The target was a GGDEF domain-containing protein from a candidate division Zixibacteria bacterium.

Target sequence: MEDINKDFVHYYPALEHFGFRARQELKRAERYACFLSLIDLNLDSLLSTLKQREKFRNGDFEAVQMKVREFVCKNLRETDIVSGIEGNRMMILLSETPFEGAHAFSRRLSRSINEFVSSTFDFSYKFDIGMEISSFPHDEKSSLKLAETIDKIISD

Starting minibinder sequence: SKSGWTPEALRRFQRRLAEENLSEPTAELRDKLAIVQQRARDYPGTDAGDIALAAIAALEAELRRRGQ

Modelled complex:
């Protein structure tokens, strides 16, 4: 029914299509010496824990997905991109964003999801949400991880 | 890691960019050079600045090779 601000955020429901677009953005970032960061969001642990609880239903997974998309759409720029969720995994590519900015974003996103889950399902437990950040040019290792992650997405 | 980009890694990066520059129109190389020069001025002494300097070196070398 509604995707919040879909016209202002490049949304790629299929992870492979996100991968191809992310590869284009990485090549651009390398050529122009721009910052680029990738957040690899994994909801496995959170959703598995919640699904074992009496109050959690399959429809509640979609509510968490909607909250994640809402937060991302409200905090991204026209040049940023985001994937759909496949296998409880979602990718967010932040244009012109160094590692430190991506880290701050991931902390805000984690807090937002925890607040939603806590208030919606009446939990006081703080969940760890799996987030891995890789950034160009941050350092060579992180830059290689960024490229490798994109390549793996495309080949899978 | 506690290390940024090593001189060797920067040289490999520069060579890769130099190869990409071979097929680009001169006007595009000049536009890119202006942008990357500003990046180097904005981030001196950082990994981002070092990456910008490597990109500048590749662009300048290709423009010089073309007599530009």
């Amino acid at each position: 029914m509604e995707d919040i601000n879909k016209d202002f955020v490049h949304y790629y429901p299929a992870l492979e299509h996100f991968g191809f677009r992310a590869r284009q953005e990485l090549k651009r970032a390398e050529r122009y010496a721009c910052f680029l960061s990738l957040i690899d969001l994994n909801l496995d642990s959170l959703l598995s824990t919640l699904k074992q609880r009496e109050k959690f239903r399959n429809g509640d997974f979609e509510a968490v997905q909607m909250k994640v998309r809402e937060f991302v759409c409200k905090n991204l720029r026209e040049t940023d991109i985001v994937s759909g969720i496949e296998g409880n995994r979602m990718m967010i590519l932040l244009s012109e964003t160094p590692f430190e900015g991506a880290h701050a974003f991931s902390r805000r996103l984690s807090r937002s999801i925890n607040e939603f889950v806590s208030s919606t399902f009446d939990f006081s437990y703080k969940f760890d949400i799996g987030m891995e950040i890789s950034s160009f040019p941050h350092d060579e290792k992180s830059s290689l991880k960024l490229a490798e992650t994109i390549d793996k997405i495309i080949s899978d | 890691s506690k290390s940024g980009w090593t001189p060797e890694a920067l040289r490999r990066f520069q060579r890769r960019l130099a190869e990409e520059n071979l097929s680009e129109p001169t006007a595009e190389l000049r536009d890119k050079l202006a942008i990357v020069q500003q990046r180097a001025r904005d981030y001196p002494g950082t990994d981002a600045g070092d990456i910008a300097l490597a990109a500048i070196a590749a662009l300048e070398a290709e423009l010089r090779r073309r007599g530009q």

All structures and binding outcomes below were computed, and experiments would be needed to confirm them.

## Variant 1

Gly4Gln, Arg12Asp and Arg39Glu together made a far poorer predicted binder than the starting template. Binder Gly4 had grazed target Asp139 and Glu140, while Arg12 and Arg39 had formed salt bridges with target Glu140 and Glu96, respectively. The variant could not be placed reliably on the target. Acids facing these glutamates probably introduced repulsion, although no substitution was tested alone.

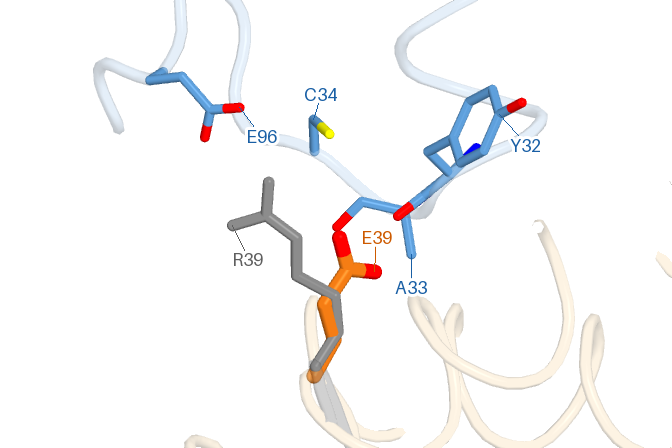
Arg39Glu, laid onto the earlier pose, near target Cys34 and Glu96, with the old side chain gray, the new one orange and target residues blue. Here and below, any dashes link polar atoms that lie close in one sampled model; only those that persist from model to model count as bonds in the text.

## Variant 2

With Tyr43Ile and Asp47His, the design was a poorer predicted binder. Binder Tyr43, in a loop, had rested against target Phe35, whereas isoleucine made no lasting contact. His47, in helix 3, kept the packing on target His138 and added a hydrogen bond to its backbone. The lost aromatic contact may have outweighed this gain, but the effects were not separated.

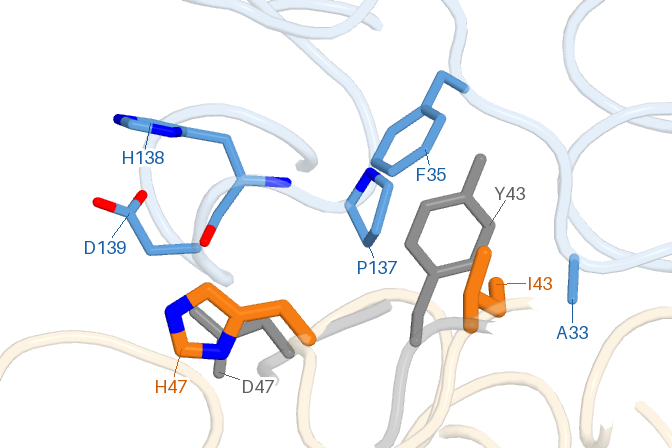
Asp47His and Tyr43Ile near target Phe35 and His138.

## Variant 3

Arg16Tyr and Leu17His, both in helix 1, gave a much poorer predicted binder. Tyr16 only brushed target Lys27 and Glu30, whereas arginine had formed a salt bridge with Glu30. His17 still lay against target Arg31 and gained a hydrogen bond to the Glu30 backbone. Loss of the charge pair was a plausible cause, though the histidine may have contributed.

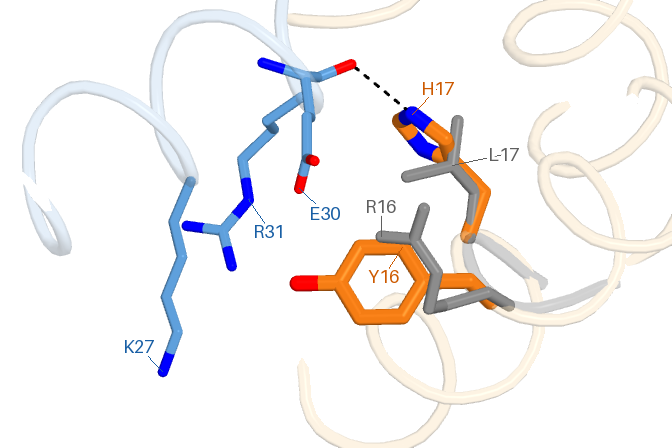
Leu17His and Arg16Tyr near target Lys27, Glu30 and Arg31.

## Variant 4

Ala55Val produced a better predicted binder, which became the template. In helix 3, alanine had just reached target Arg31, and valine lightly touched Glu30 and Ala33 as well. The larger nonpolar side chain may have filled space at the edge of the interface.

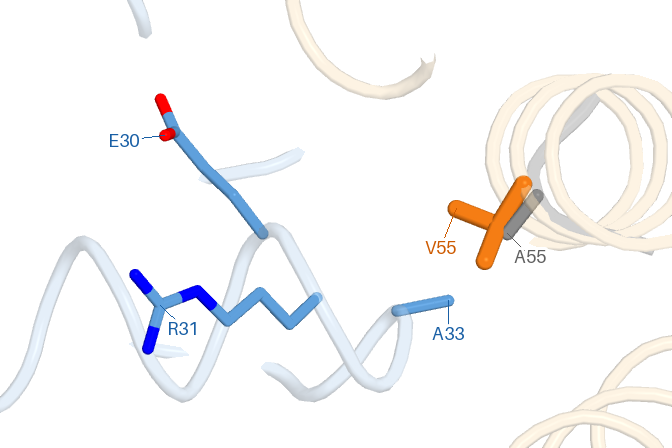
Ala55Val beside target Glu30, Arg31 and Ala33.

## Variant 5

The variant carrying Glu24Lys and Lys32Arg was a better predicted binder, and both substitutions were carried forward. Binder loop position 24 had no persistent target contact with either residue. In helix 2, Arg32 retained lysine's packing on target Tyr32 and extended it to target Arg31, although like charges remained close. These modest changes did not clearly explain the gain.

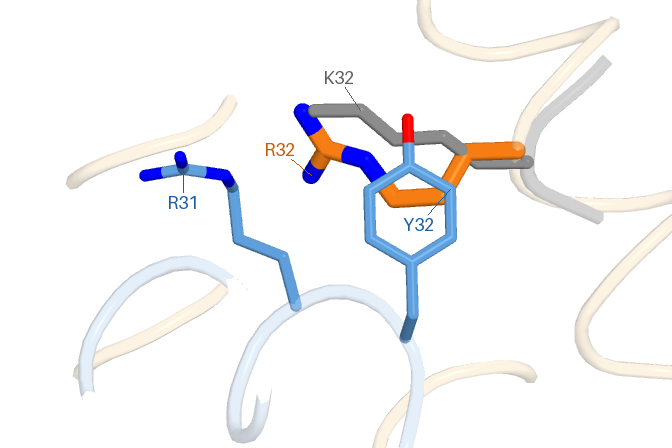
Lys32Arg beside target Arg31 and Tyr32.

## Variant 6

Combining Glu20Asp, Arg39Lys and Ala48Leu yielded a better predicted binder and a new template. Binder Asp20, in helix 1, preserved the salt bridge to target Arg31. Lys39, in helix 2, gave up arginine's bridge to target Glu96 and its packing on Ala33 and Cys34, but hydrogen-bonded to the backbone of Tyr32 as well as Ala33.

In helix 3, Ala48 had contacted only target Phe35, while leucine spanned Ala33, Cys34, Phe35 and Pro137. Binder Asp47 also gained a hydrogen bond to the target Asp139 backbone. Fuller coverage of the nonpolar patch was a likely benefit, though leucine's share was not isolated.

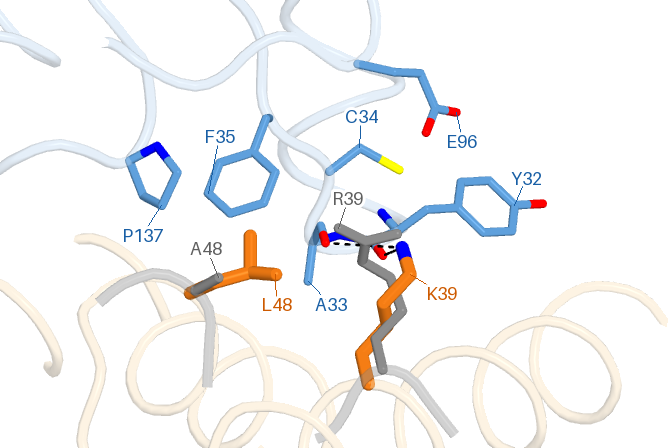
Arg39Lys and Ala48Leu among target Tyr32, Ala33, Cys34, Phe35, Glu96 and Pro137.

## Variant 7

Asp20Glu, Leu48Met and Ala52Phe resulted in a far poorer predicted binder. Glu20 maintained the salt bridge to target Arg31. In helix 3, Phe52 pressed against target Ala33 and Pro137, where alanine had only skimmed Ala33, and Met48 lacked leucine's contacts with Ala33 and Cys34. Binder Trp5 also shifted its hydrogen bond from the backbone of target Pro137 to that of His138. The rearrangement suggested crowding.

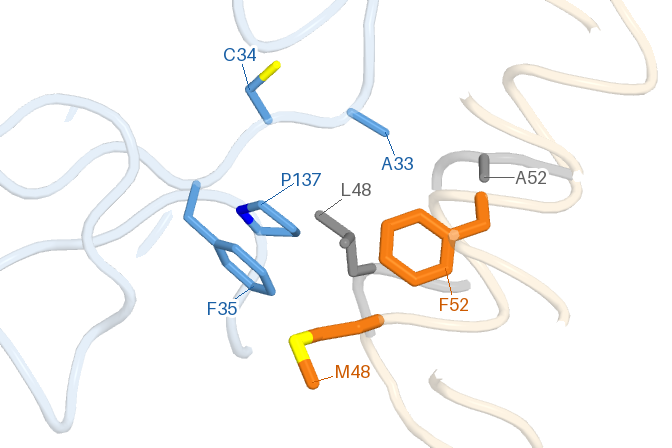
Leu48Met and Ala52Phe near target Ala33, Cys34, Phe35 and Pro137.

## Variant 8

Tyr43Lys gave a comparable predicted binder, and the template was retained. Lysine made only glancing contact with target Phe35, against which tyrosine had packed. An aromatic ring therefore seemed dispensable here, at least with Leu48 covering Phe35, so its loss might not account for variant 2.

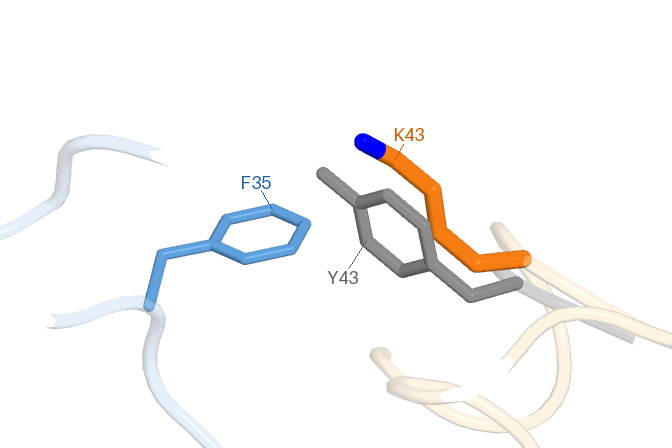
Tyr43Lys beside target Phe35.

## Variant 9

Introducing Lys39Tyr and Leu48Arg made the design a poorer predicted binder. Tyr39 lay against target Tyr32 and Cys34 but lost lysine's backbone hydrogen bonds. Arg48 hydrogen-bonded to the target Ala33 backbone, yet of leucine's packing partners it kept only Phe35. Neighboring binder residues Tyr43 and Asp47 also lost contacts. A charged group probably suited this nonpolar patch badly, although either substitution could have been responsible.

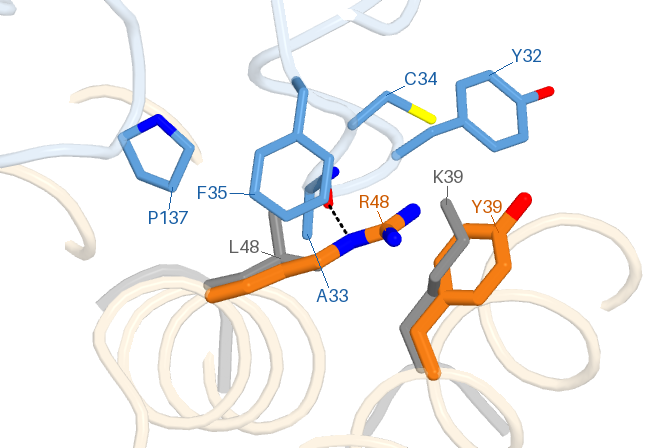
Leu48Arg and Lys39Tyr near target Tyr32, Ala33, Cys34, Phe35 and Pro137.

## Variant 10

Arg32Asp with Asp47Ser was neither a better nor a poorer predicted binder, and the template stood. Binder Asp32 replaced the like-charge approach to target Arg31 with a salt bridge but stopped packing on target Tyr32. Binder Glu28 also paired with Arg31, while Asp20 let go of it. Ser47 stayed against target Pro137 and hydrogen-bonded to the backbone of His138 instead of Asp139. The gains and losses may have cancelled.

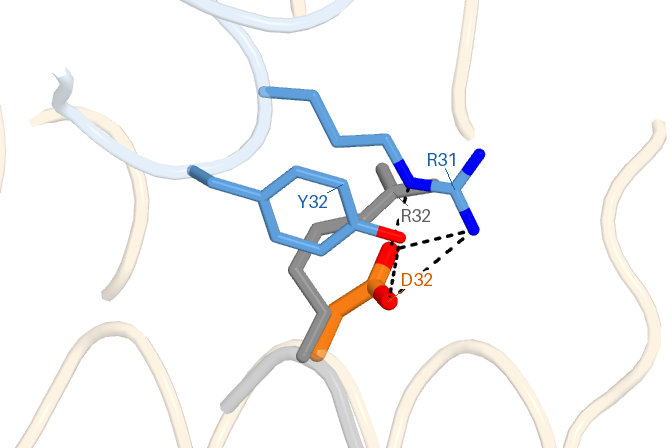
Arg32Asp beside target Arg31 and Tyr32.

## Variant 11

Asp20Glu and Leu48Met yielded a predicted binder on a par with the template, and were not adopted. Glu20 kept the bridge to target Arg31 while approaching the like-charged Glu30. Met48 covered the same target residues as leucine. Since variant 7 differed only by Ala52Phe, its large loss could be traced to phenylalanine in this background, probably through excess bulk.

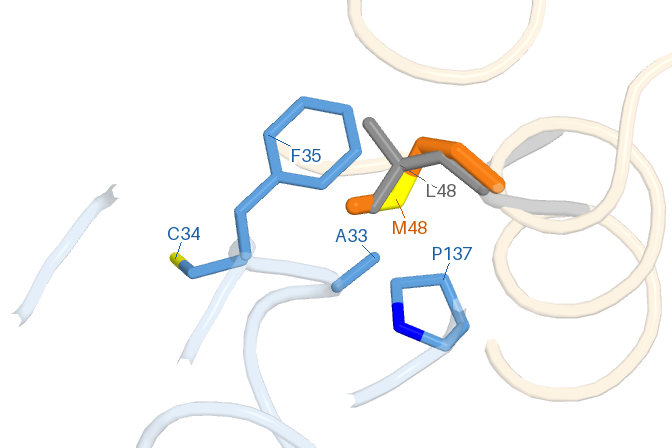
Leu48Met against target Ala33, Cys34, Phe35 and Pro137.

## Variant 12

After Asp20Asn, the design was an equivalent predicted binder, so aspartate was kept. Neutral asparagine lost the salt bridge and scarcely touched target Arg31, while binder Leu17 gained packing on that residue. The bridge thus appeared nonessential.

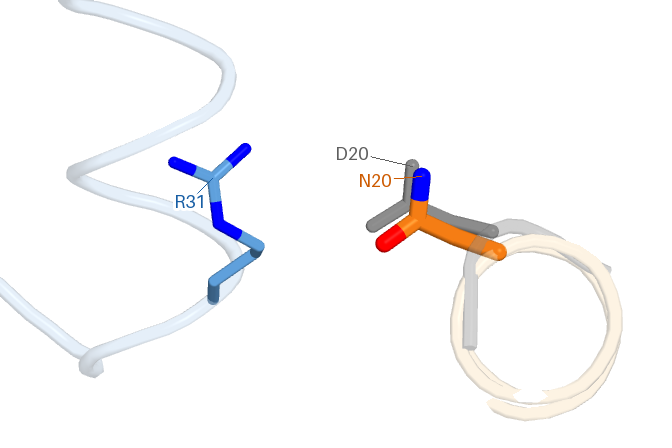
Asp20Asn beside target Arg31.

## Variant 13

Gly4Lys and Arg12Gln gave a similar predicted binder and left the template in place. In the binder's N-terminal loop, Lys4 lost glycine's backbone hydrogen bond with target Glu140 and only brushed Asp139 and Glu140. Gln12, in helix 1, lost the Glu140 salt bridge and had no stable contact. This tolerance suggested that variant 1 had suffered from more than the removal of that bridge.

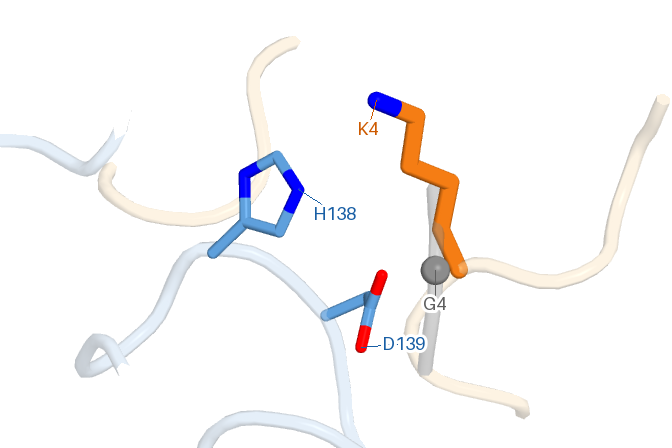
Gly4Lys near target His138 and Asp139.

## Variant 14

Arg32Asn made neither a better nor a poorer predicted binder and was not carried forward. Asparagine preserved packing on target Arg31 and Tyr32, removed the like-charge pairing, and hydrogen-bonded to the side chain and backbone of Arg31. These apparently favorable contacts did not explain the unchanged outcome.

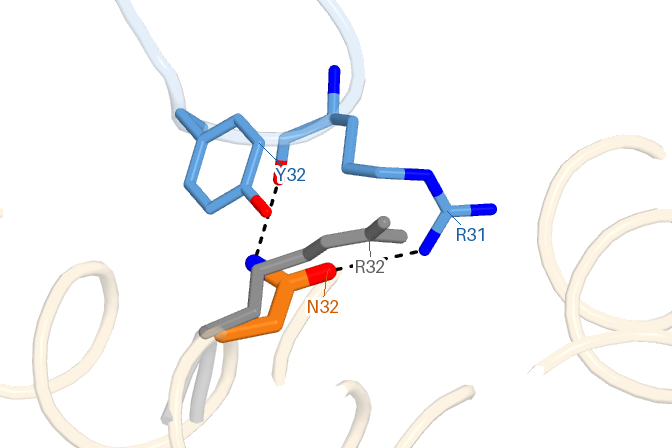
Arg32Asn beside target Arg31 and Tyr32.

## Variant 15

The Arg32Met variant was a comparable predicted binder, so arginine remained. Uncharged methionine lay against target Arg31 and Tyr32 as arginine had. Together with variants 10 and 14, this implied that charge at binder position 32 mattered little.

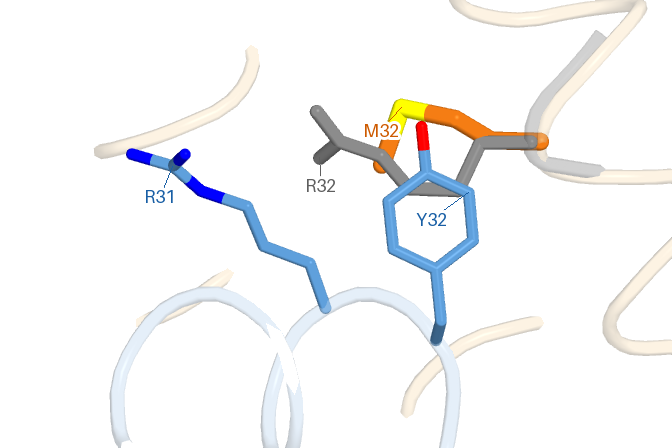
Arg32Met beside target Arg31 and Tyr32.

## Variant 16

Asp47Glu produced an essentially equivalent predicted binder and was not retained. The longer acid still contacted target Pro137 but lost the hydrogen bond to the Asp139 backbone, which apparently contributed little.

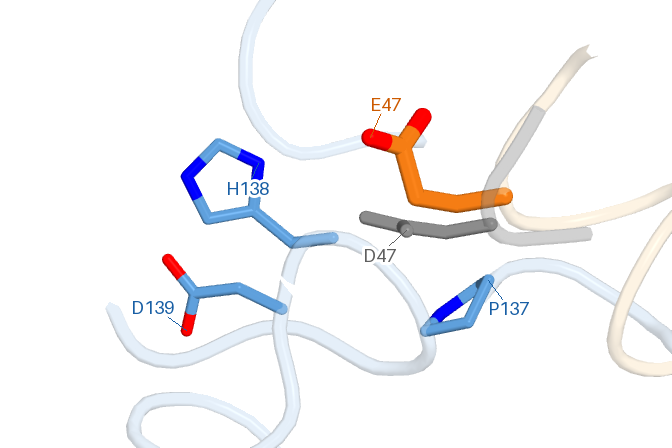
Asp47Glu near target Pro137, His138 and Asp139.

## Final design and target preferences

The best design was variant 6, a far better predicted binder than the start, with a confidently modelled interface. It carried Glu20Asp, Glu24Lys, Lys32Arg, Arg39Lys, Ala48Leu and Ala55Val.

Final sequence: SKSGWTPEALRRFQRRLAEDNLSKPTAELRDRLAIVQQKARDYPGTDLGDIALAVIAALEAELRRRGQ

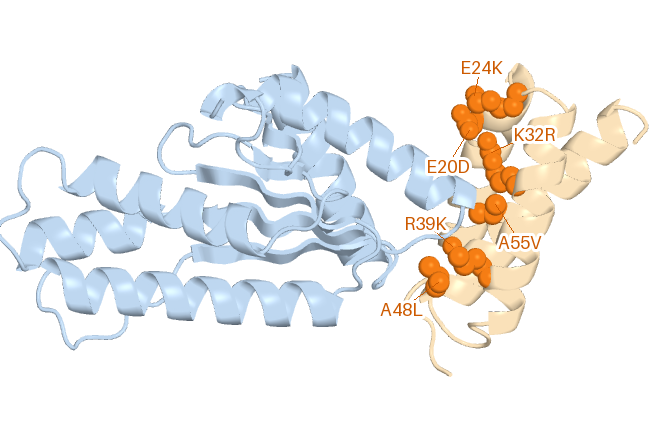
The final complex, with the target pale blue, the binder pale orange and side chains that differ from the start as orange spheres.

The predictions favored nonpolar coverage of the target's Ala33–Phe35 and Phe136–Pro137 segments. Leucine or methionine served at binder position 48, with a small residue at 52 and valine preferred to alanine at 55. Binder Trp5, Phe13 and Ile51 packed around target Phe136, and Ile35 and Val36 against target Tyr32, but none was varied, so their importance was inferred from contacts alone.

Among polar contacts, the favored design paired Arg16 with target Glu30 and directed Lys39 at the target's Tyr32–Ala33 backbone, though neither was tested alone. Binder positions 4, 12, 20, 32, 43 and 47 tolerated some substitutions, and extra hydrogen bonds or salt bridges did not reliably help. The predictions argued most directly against a bulky ring at 52. Less certainly, because they came in combinations, they disfavored acids at 12 and 39, Arg16Tyr with Leu17His, Tyr43Ile with Asp47His, and Lys39Tyr with Leu48Arg.